The starting design is an 86-residue minibinder directed at the archaeal DNA/RNA-binding protein Alba.

Target sequence: MSQGQPSETKRTYPPNVVLIGKKPTLVYAVASLMQINSTGEAVLKARGRAISKAVDVVEILKRRFLGDQFRIKDIKIGTETLPPTAEGLRERNVSTIEITLNKVTA

Starting binder sequence: SNYAGRLMTVDEIDELIMEIVEGLSEEARGYIRAGDREGLKRFLREVFKNDEKYRRIADALALISENALISFLVDLMYMKAEAEAQ

Modelled complex:
Amino acid sequence: MSQGQPSETKRTYPPNVVLIGKKPTLVYAVASLMQINSTGEAVLKARGRAISKAVDVVEILKRRFLGDQFRIKDIKIGTETLPPTAEGLRERNVSTIEITLNKVTA
Amino acid sequence: SNYAGRLMTVDEIDELIMEIVEGLSEEARGYIRAGDREGLKRFLREVFKNDEKYRRIADALALISENALISFLVDLMYMKAEAEAQ
């Protein structure tokens, strides 16, 4: 076994995951809405400062789009260890959240 | 572009939303400067009704109500205008 090290560290998530980043909150709300309507479930993942935006997305879905047509199935909080921001610095721990939303079918 | 029948990625959704926000930014600034939020909403409704390019974008986002889309676009246009004024 003489294969070299992989040169990339890309993260890949299941299709129903919406990774919350720096784009406008509406972008993530629309993506979540599409996922919920298409597959019945969306998983919002956020870390650090993005956590508050993930909560905002859920509230926008509730107040402006779906009302009682979806529910929060689960909320998981945790910690992720990130590589240092610069050479010579230590690893960083950041708070994480996963919010699982499903469509309500009455 | 045809989004019917498949899920759009976050990047594709962002691209569509920013195309509206940036494509209409000059007109939006006029309404924002005048303090005419309701005028901006009416302007966006007329654009979606009368401009085939923007009508198609609104249709691609059809899972959300047009009123909700317009409300969020107005908010986003205000935020962009504030950031530019700094």

The binder's first helix lays Val10, Ile13 and Ile17 along a largely nonpolar stretch of Alba running from Lys23 to Met34, while its Asp11 and Asp14 form salt bridges with that lysine. The binder's fourth helix meets target Pro24, Leu26 and Phe65, and its loops gather around target Met34. All structures and binding outcomes here are computational predictions, not measurements. Each round mutates the working design, meaning the best variant so far.

## Round 1: Ile17Lys/Leu61Arg

Binder Ile17, in the first helix, rests against target Leu26 and Val27, while Leu61, in the third, grazes target Val30 and Met34. When Ile17Lys/Leu61Arg is introduced, predicted binding is greatly weakened. The variant cannot be placed reliably on Alba. Burying charges against nonpolar side chains is a likely cost, although the effects of the two mutations cannot be separated.

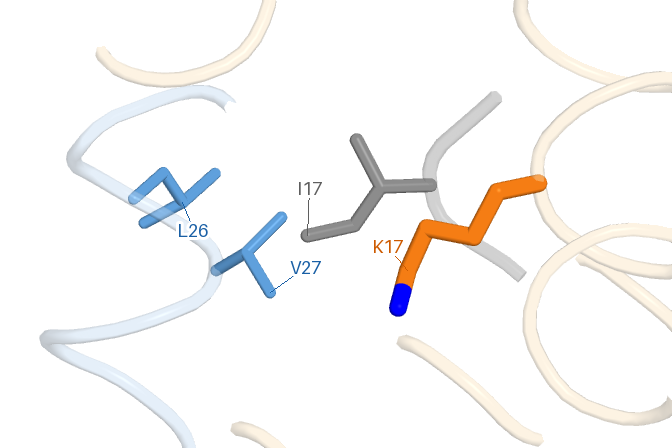
Ile17Lys is overlaid on the working design's pose near target Leu26 and Val27, with the old side chain gray, the new one orange and target residues blue. Dashes in these pictures mark polar contacts in a single prediction; only those that persist from model to model count as bonds in the text.

## Round 2: Asp14Glu

Binder Asp14 pairs with target Lys23 and also touches Val27. The Asp14Glu variant probably binds worse, according to the prediction, and its contacts are uncertain. Glutamate keeps the charge but adds a methylene group, so the result suggests that side-chain length matters here.

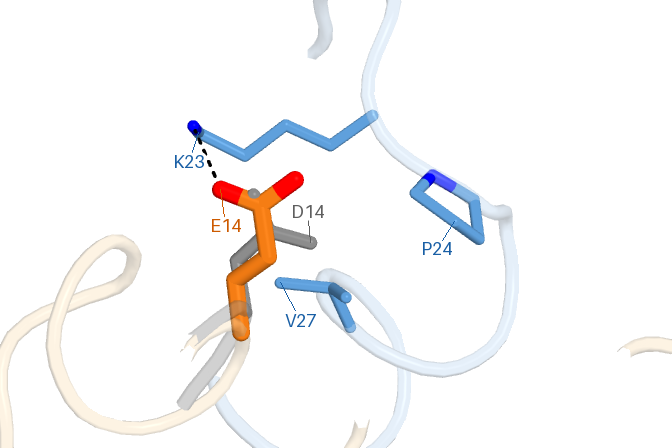
Asp14Glu is shown with target Lys23, Pro24 and Val27.

## Round 3: Val10Ile

Val10, on the binder's first helix, sits against target Lys23 and Tyr28. Checked in silico, Val10Ile looks like a downgrade. No dependable arrangement of the complex emerges. Both residues are nonpolar and branched at the beta carbon, so the likeliest explanation is a lack of room for the extra carbon.

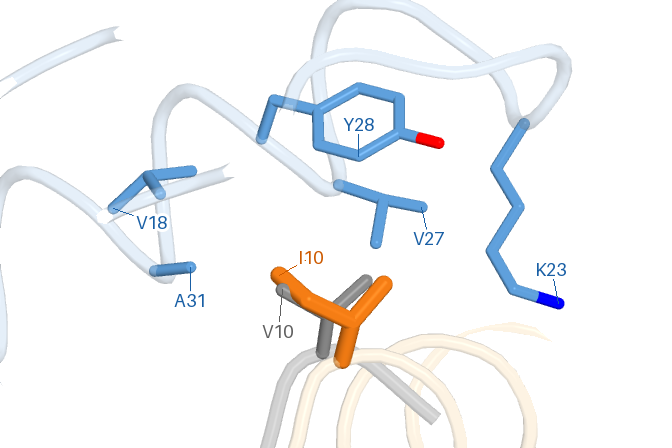
Val10Ile appears among target Val18, Lys23, Val27, Tyr28 and Ala31.

## Round 4: Ile13Trp

Binder Ile13 nestles among Val27, Val30, Ala31 and Met34 on one face of a target helix. Following Ile13Trp, predicted affinity decreases relative to the working design. The new contacts cannot be assigned, but the broad, rigid indole ring may fit poorly where a compact aliphatic group lay between helical turns.

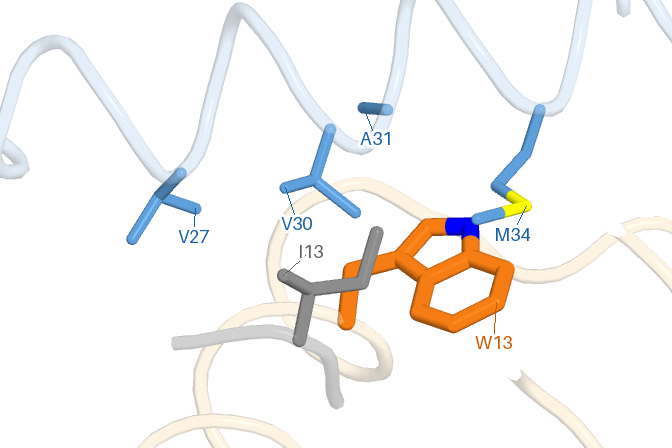
Ile13Trp is drawn with target Val27, Val30, Ala31 and Met34.

## Round 5: Asp14Met/Ile17Gln

Binder Asp14 and Ile17 both touch target Val27, with the former also bridging to Lys23 and the latter reaching Leu26. The binder with Asp14Met/Ile17Gln is predicted to be weaker than the working design, and its position on Alba is unresolved. One mutation removes a charge partner for the lysine and the other brings a polar amide to a nonpolar patch. Either could be responsible.

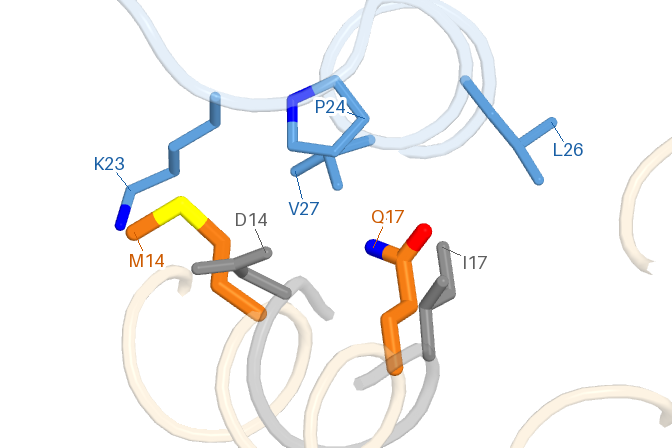
Asp14Met/Ile17Gln is overlaid on the working design's pose beside target Lys23, Pro24, Leu26 and Val27.

## Round 6: Asp11Leu/Asp75Thr

Binder Asp11 forms a salt bridge with target Lys23, and Asp75, in the fourth helix, lies just within reach of target Arg64. When Asp11Leu/Asp75Thr is introduced, computed binding is weakened, and no trustworthy complex results. Each mutation removes an acid near a basic target residue, so poorer charge complementarity is a plausible cause.

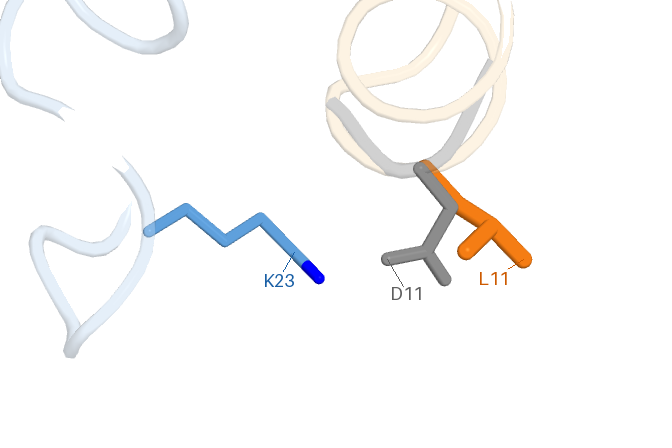
Asp11Leu is shown next to target Lys23.

## Round 7: Ile13Leu

Ile13Leu exchanges the binder residue facing target Val27, Val30, Ala31 and Met34 for its isomer. The variant is expected to bind worse, and its placement is uncertain. Leucine has the same size and similar hydrophobicity but branches one carbon farther out, which suggests that this site is sensitive to shape.

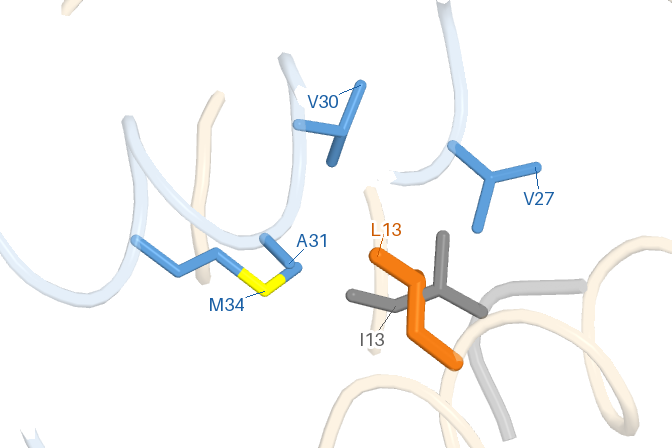
Ile13Leu appears against target Val27, Val30, Ala31 and Met34.

## Round 8: Ile13Tyr/Asp75Trp

Aromatic rings now replace binder Ile13, on the target patch around Val30 and Ala31, and binder Asp75, at the fringe of target Arg64. Evaluated computationally, Ile13Tyr/Asp75Trp looks like a severe downgrade, with no reliable contacts to inspect. A poorly fitting tyrosine would agree with the other results at position 13, but the tryptophan may contribute too.

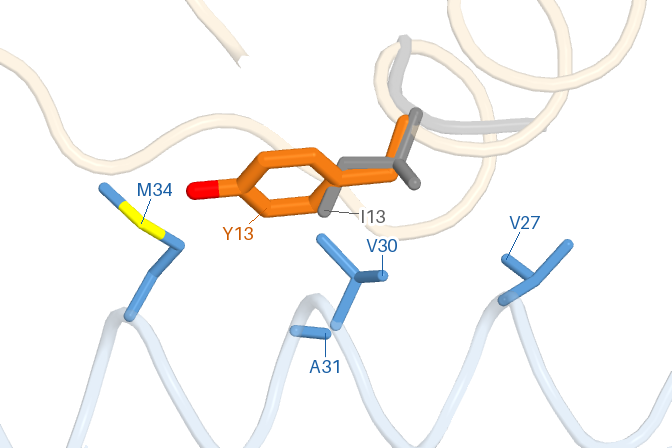
Ile13Tyr is drawn beside target Val27, Val30, Ala31 and Met34.

## Round 9: Met8Glu

Met8, in the loop before the binder's first helix, leans on target Met34. Following Met8Glu, predicted affinity falls sharply, so the starting sequence remains the working design. The variant has no well-defined bound position. A carboxylate is costly to strip of water and probably cannot replace the nonpolar contact between two methionines.

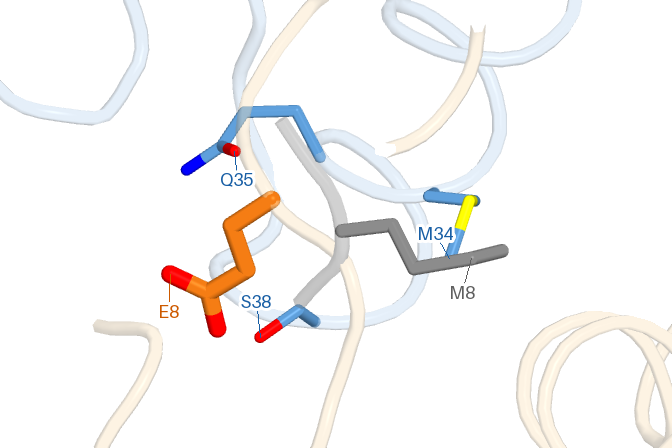
Met8Glu is shown with target Met34, Gln35 and Ser38.

## Round 10: Ile17Leu/Leu61Phe

Binder Ile17 contacts target Leu26 and Val27, whereas binder Leu61 only skims Val30 and Met34. The binder with Ile17Leu/Leu61Phe is predicted to be much stronger and becomes the working design.

Leu17 now meets target Val27 and Val30, and Phe61 settles against target Val30 and Met34. In the adjoining binder loop, Leu63 gains a backbone hydrogen bond to target Asn37 and a contact with Ser38, while Ile64 reaches target Met34. The ring plausibly fills spare space and helps seat the loop, but neither mutation is tested alone, so the credit belongs to the pair.

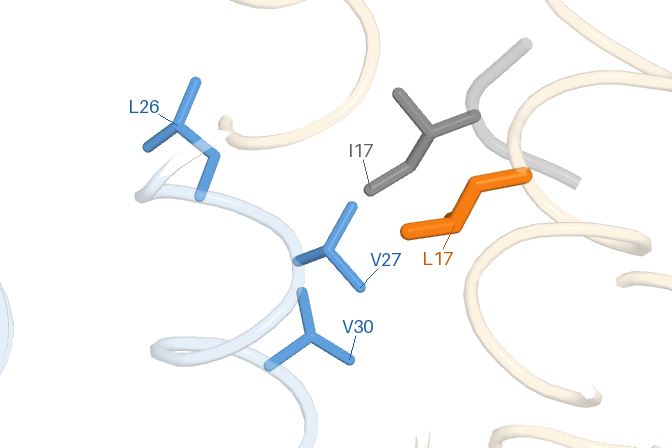
Ile17Leu appears with target Leu26, Val27 and Val30.

## Round 11: Val10Trp

Binder Val10 still lies against target Lys23 and Tyr28. When Val10Trp is introduced into the new working design, modelled binding is greatly weakened, and the binder can no longer be positioned with confidence. Together with the isoleucine result, this suggests a tight site that suits a small side chain.

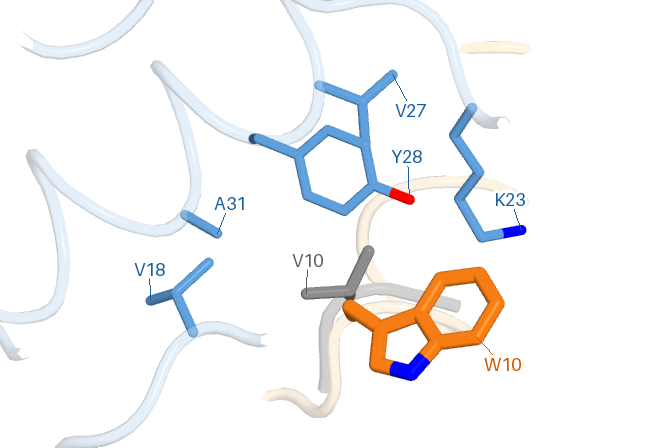
Val10Trp is overlaid on the working design's pose among target Val18, Lys23, Val27, Tyr28 and Ala31.

## Round 12: Leu7Ile/Ser71Asn

In the working design, loop residue Leu7 touches target Met34 and Gln35, and Ser71, in the fourth helix, touches target Phe65. The Leu7Ile/Ser71Asn variant is predicted to bind far worse and is set aside.

Ile7 contacts target Gln35 and Ser38, while Asn71 leaves Phe65 and only brushes target Arg64. Binder Leu63 loses its hydrogen bond to Asn37 and its contact with Ser38, and binder Leu17 parts from Val30. These scattered losses suggest a shift in how the binder sits, without showing which mutation causes it.

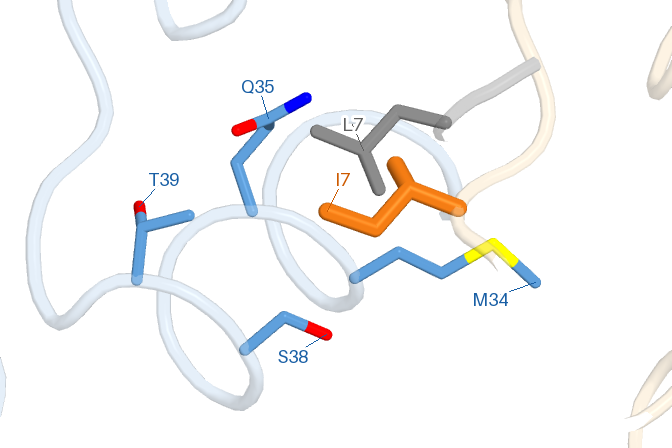
Leu7Ile is drawn with target Met34, Gln35, Ser38 and Thr39.

## Round 13: Ala68Ile

Ala68, in the binder's fourth helix, presents its methyl group to target Phe65. Checked in silico, Ala68Ile looks like an upgrade, and it is carried forward. Ile68 now rests on target Leu33. A larger, branched side chain probably covers more of the nonpolar surface around Leu33 and Phe65 than alanine can.

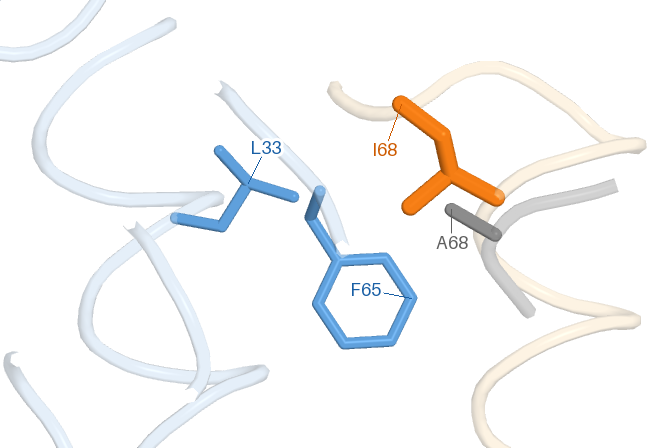
Ala68Ile is shown near target Leu33 and Phe65.

## Round 14: Phe72Val

One helical turn along, binder Phe72 spreads across target Leu26, Ala29, Val30, Leu33 and Phe65. Following Phe72Val, predicted affinity increases, and the mutation joins the working design.

Val72 retains contact with Leu26, Val30 and Phe65. Binder Asp75 and Leu76 gain contacts with target Leu26 and Pro24, respectively, while binder Leu17, Ile64 and Met79 lose theirs with Val30, Met34 and Leu26. The smaller residue may let the fourth helix lie more comfortably against Alba, even though it touches less of the target itself.

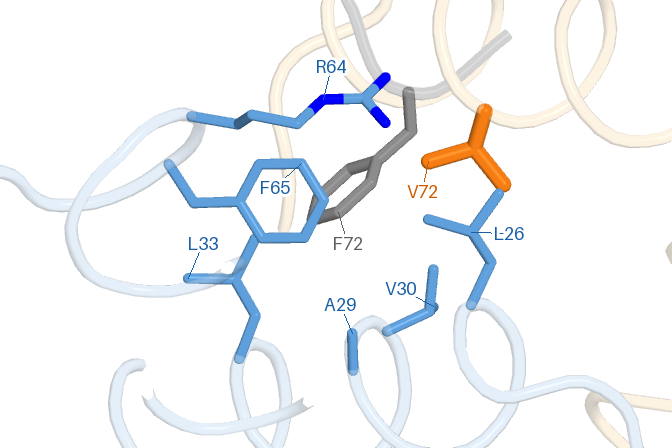
Phe72Val appears among target Leu26, Ala29, Val30, Leu33, Arg64 and Phe65.

## Round 15: Leu7Ile

Binder Leu7, now against target Gln35 and Ser38, is mutated on its own. The binder with Leu7Ile is predicted to be comparable to the working design, which keeps its leucine. Ile7 holds only the Ser38 contact. This tolerance points toward Ser71Asn, or the combination, as the problem in round 12, although the surrounding design has changed since then.

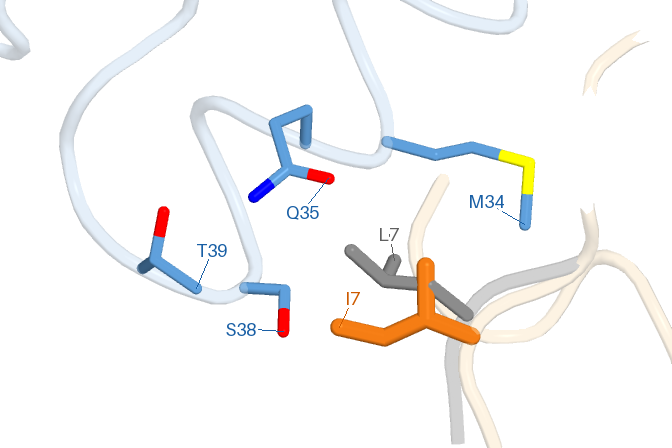
Leu7Ile is shown beside target Met34, Gln35, Ser38 and Thr39.

## Round 16: Leu63Ser

Binder Leu63 touches target Met34 and hydrogen-bonds through its backbone to Asn37. When Leu63Ser is introduced, predicted binding is essentially unchanged, and the mutation is not kept. Ser63 preserves the hydrogen bond but gives up Met34, which binder Ile64 picks up, and binder Leu7 loses touch with Gln35. A backbone bond needs no particular side chain, which may explain the tolerance.

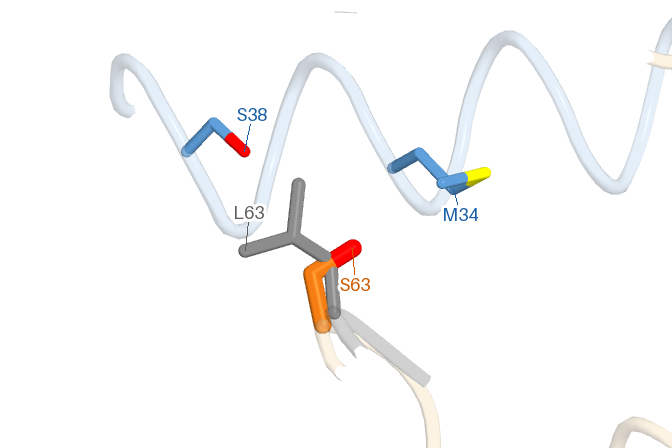
Leu63Ser is drawn with target Met34 and Ser38.

## Round 17: Ile68Val

In the working design, Ile68 touches both Leu33 and Phe65 of the target. The Ile68Val variant is expected to bind about equally well, so isoleucine stays. Val68 keeps only the Phe65 contact, suggesting that reaching Leu33 is dispensable and that a modest branched side chain suffices.

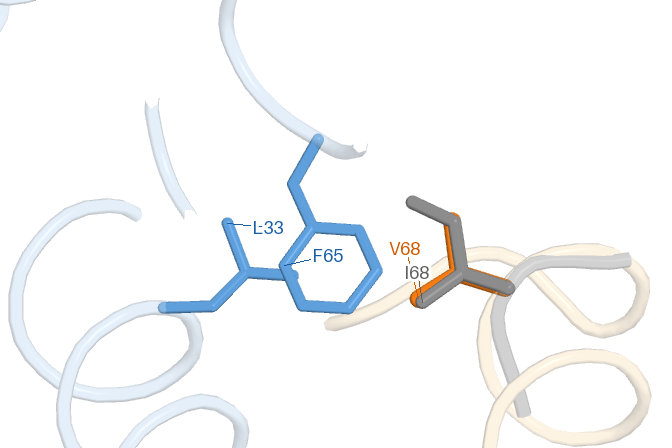
Ile68Val appears next to target Leu33 and Phe65.

## What Alba asks of a binder

The best design overall carries Ile17Leu/Leu61Phe/Ala68Ile/Phe72Val and is predicted to bind far better than the starting design.

Final binder sequence: SNYAGRLMTVDEIDELLMEIVEGLSEEARGYIRAGDREGLKRFLREVFKNDEKYRRIADAFALISENILISVLVDLMYMKAEAEAQ

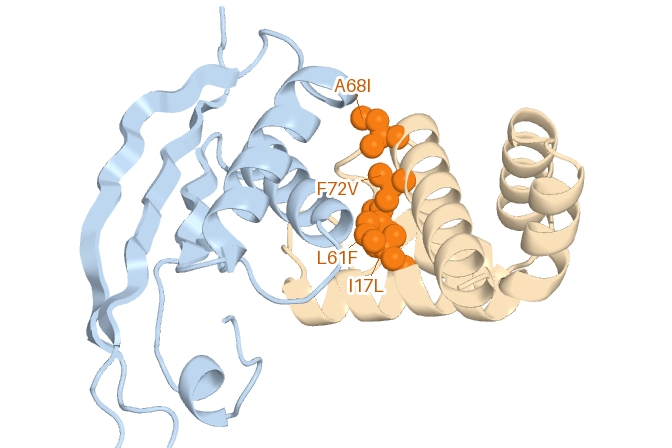
The whole complex shows the target in pale blue and the binder in pale orange, with Ile17Leu/Leu61Phe/Ala68Ile/Phe72Val as orange spheres.

The predictions favor a closely fitted nonpolar cover for the target helix bearing Leu26, Val27, Val30, Leu33 and Met34. On the binder, that means methionine at position 8, a small valine at 10, isoleucine at 13, and phenylalanine at 61 together with leucine at 17. Near target Phe65, branched aliphatic residues do best: isoleucine or valine at binder position 68, and valine at 72.

Polar contacts border this core in the favored model. Binder Asp11 and Asp14 pair with target Lys23, binder Ser71 and Asp75 meet target Arg64 through a hydrogen bond and a salt bridge, and the backbone at binder position 63 bonds to target Asn37. The side chains at binder positions 7 and 63 appear to allow some latitude.

The predictions disfavor charged or polar replacements facing the nonpolar core, added bulk at position 10, reshaping at 13, and lengthening Asp14. They also argue for keeping the bordering acids, although that evidence comes from paired mutations. Above all, they favor matching each side chain's size and shape to its own site, since even a conservative substitution can weaken modelled binding.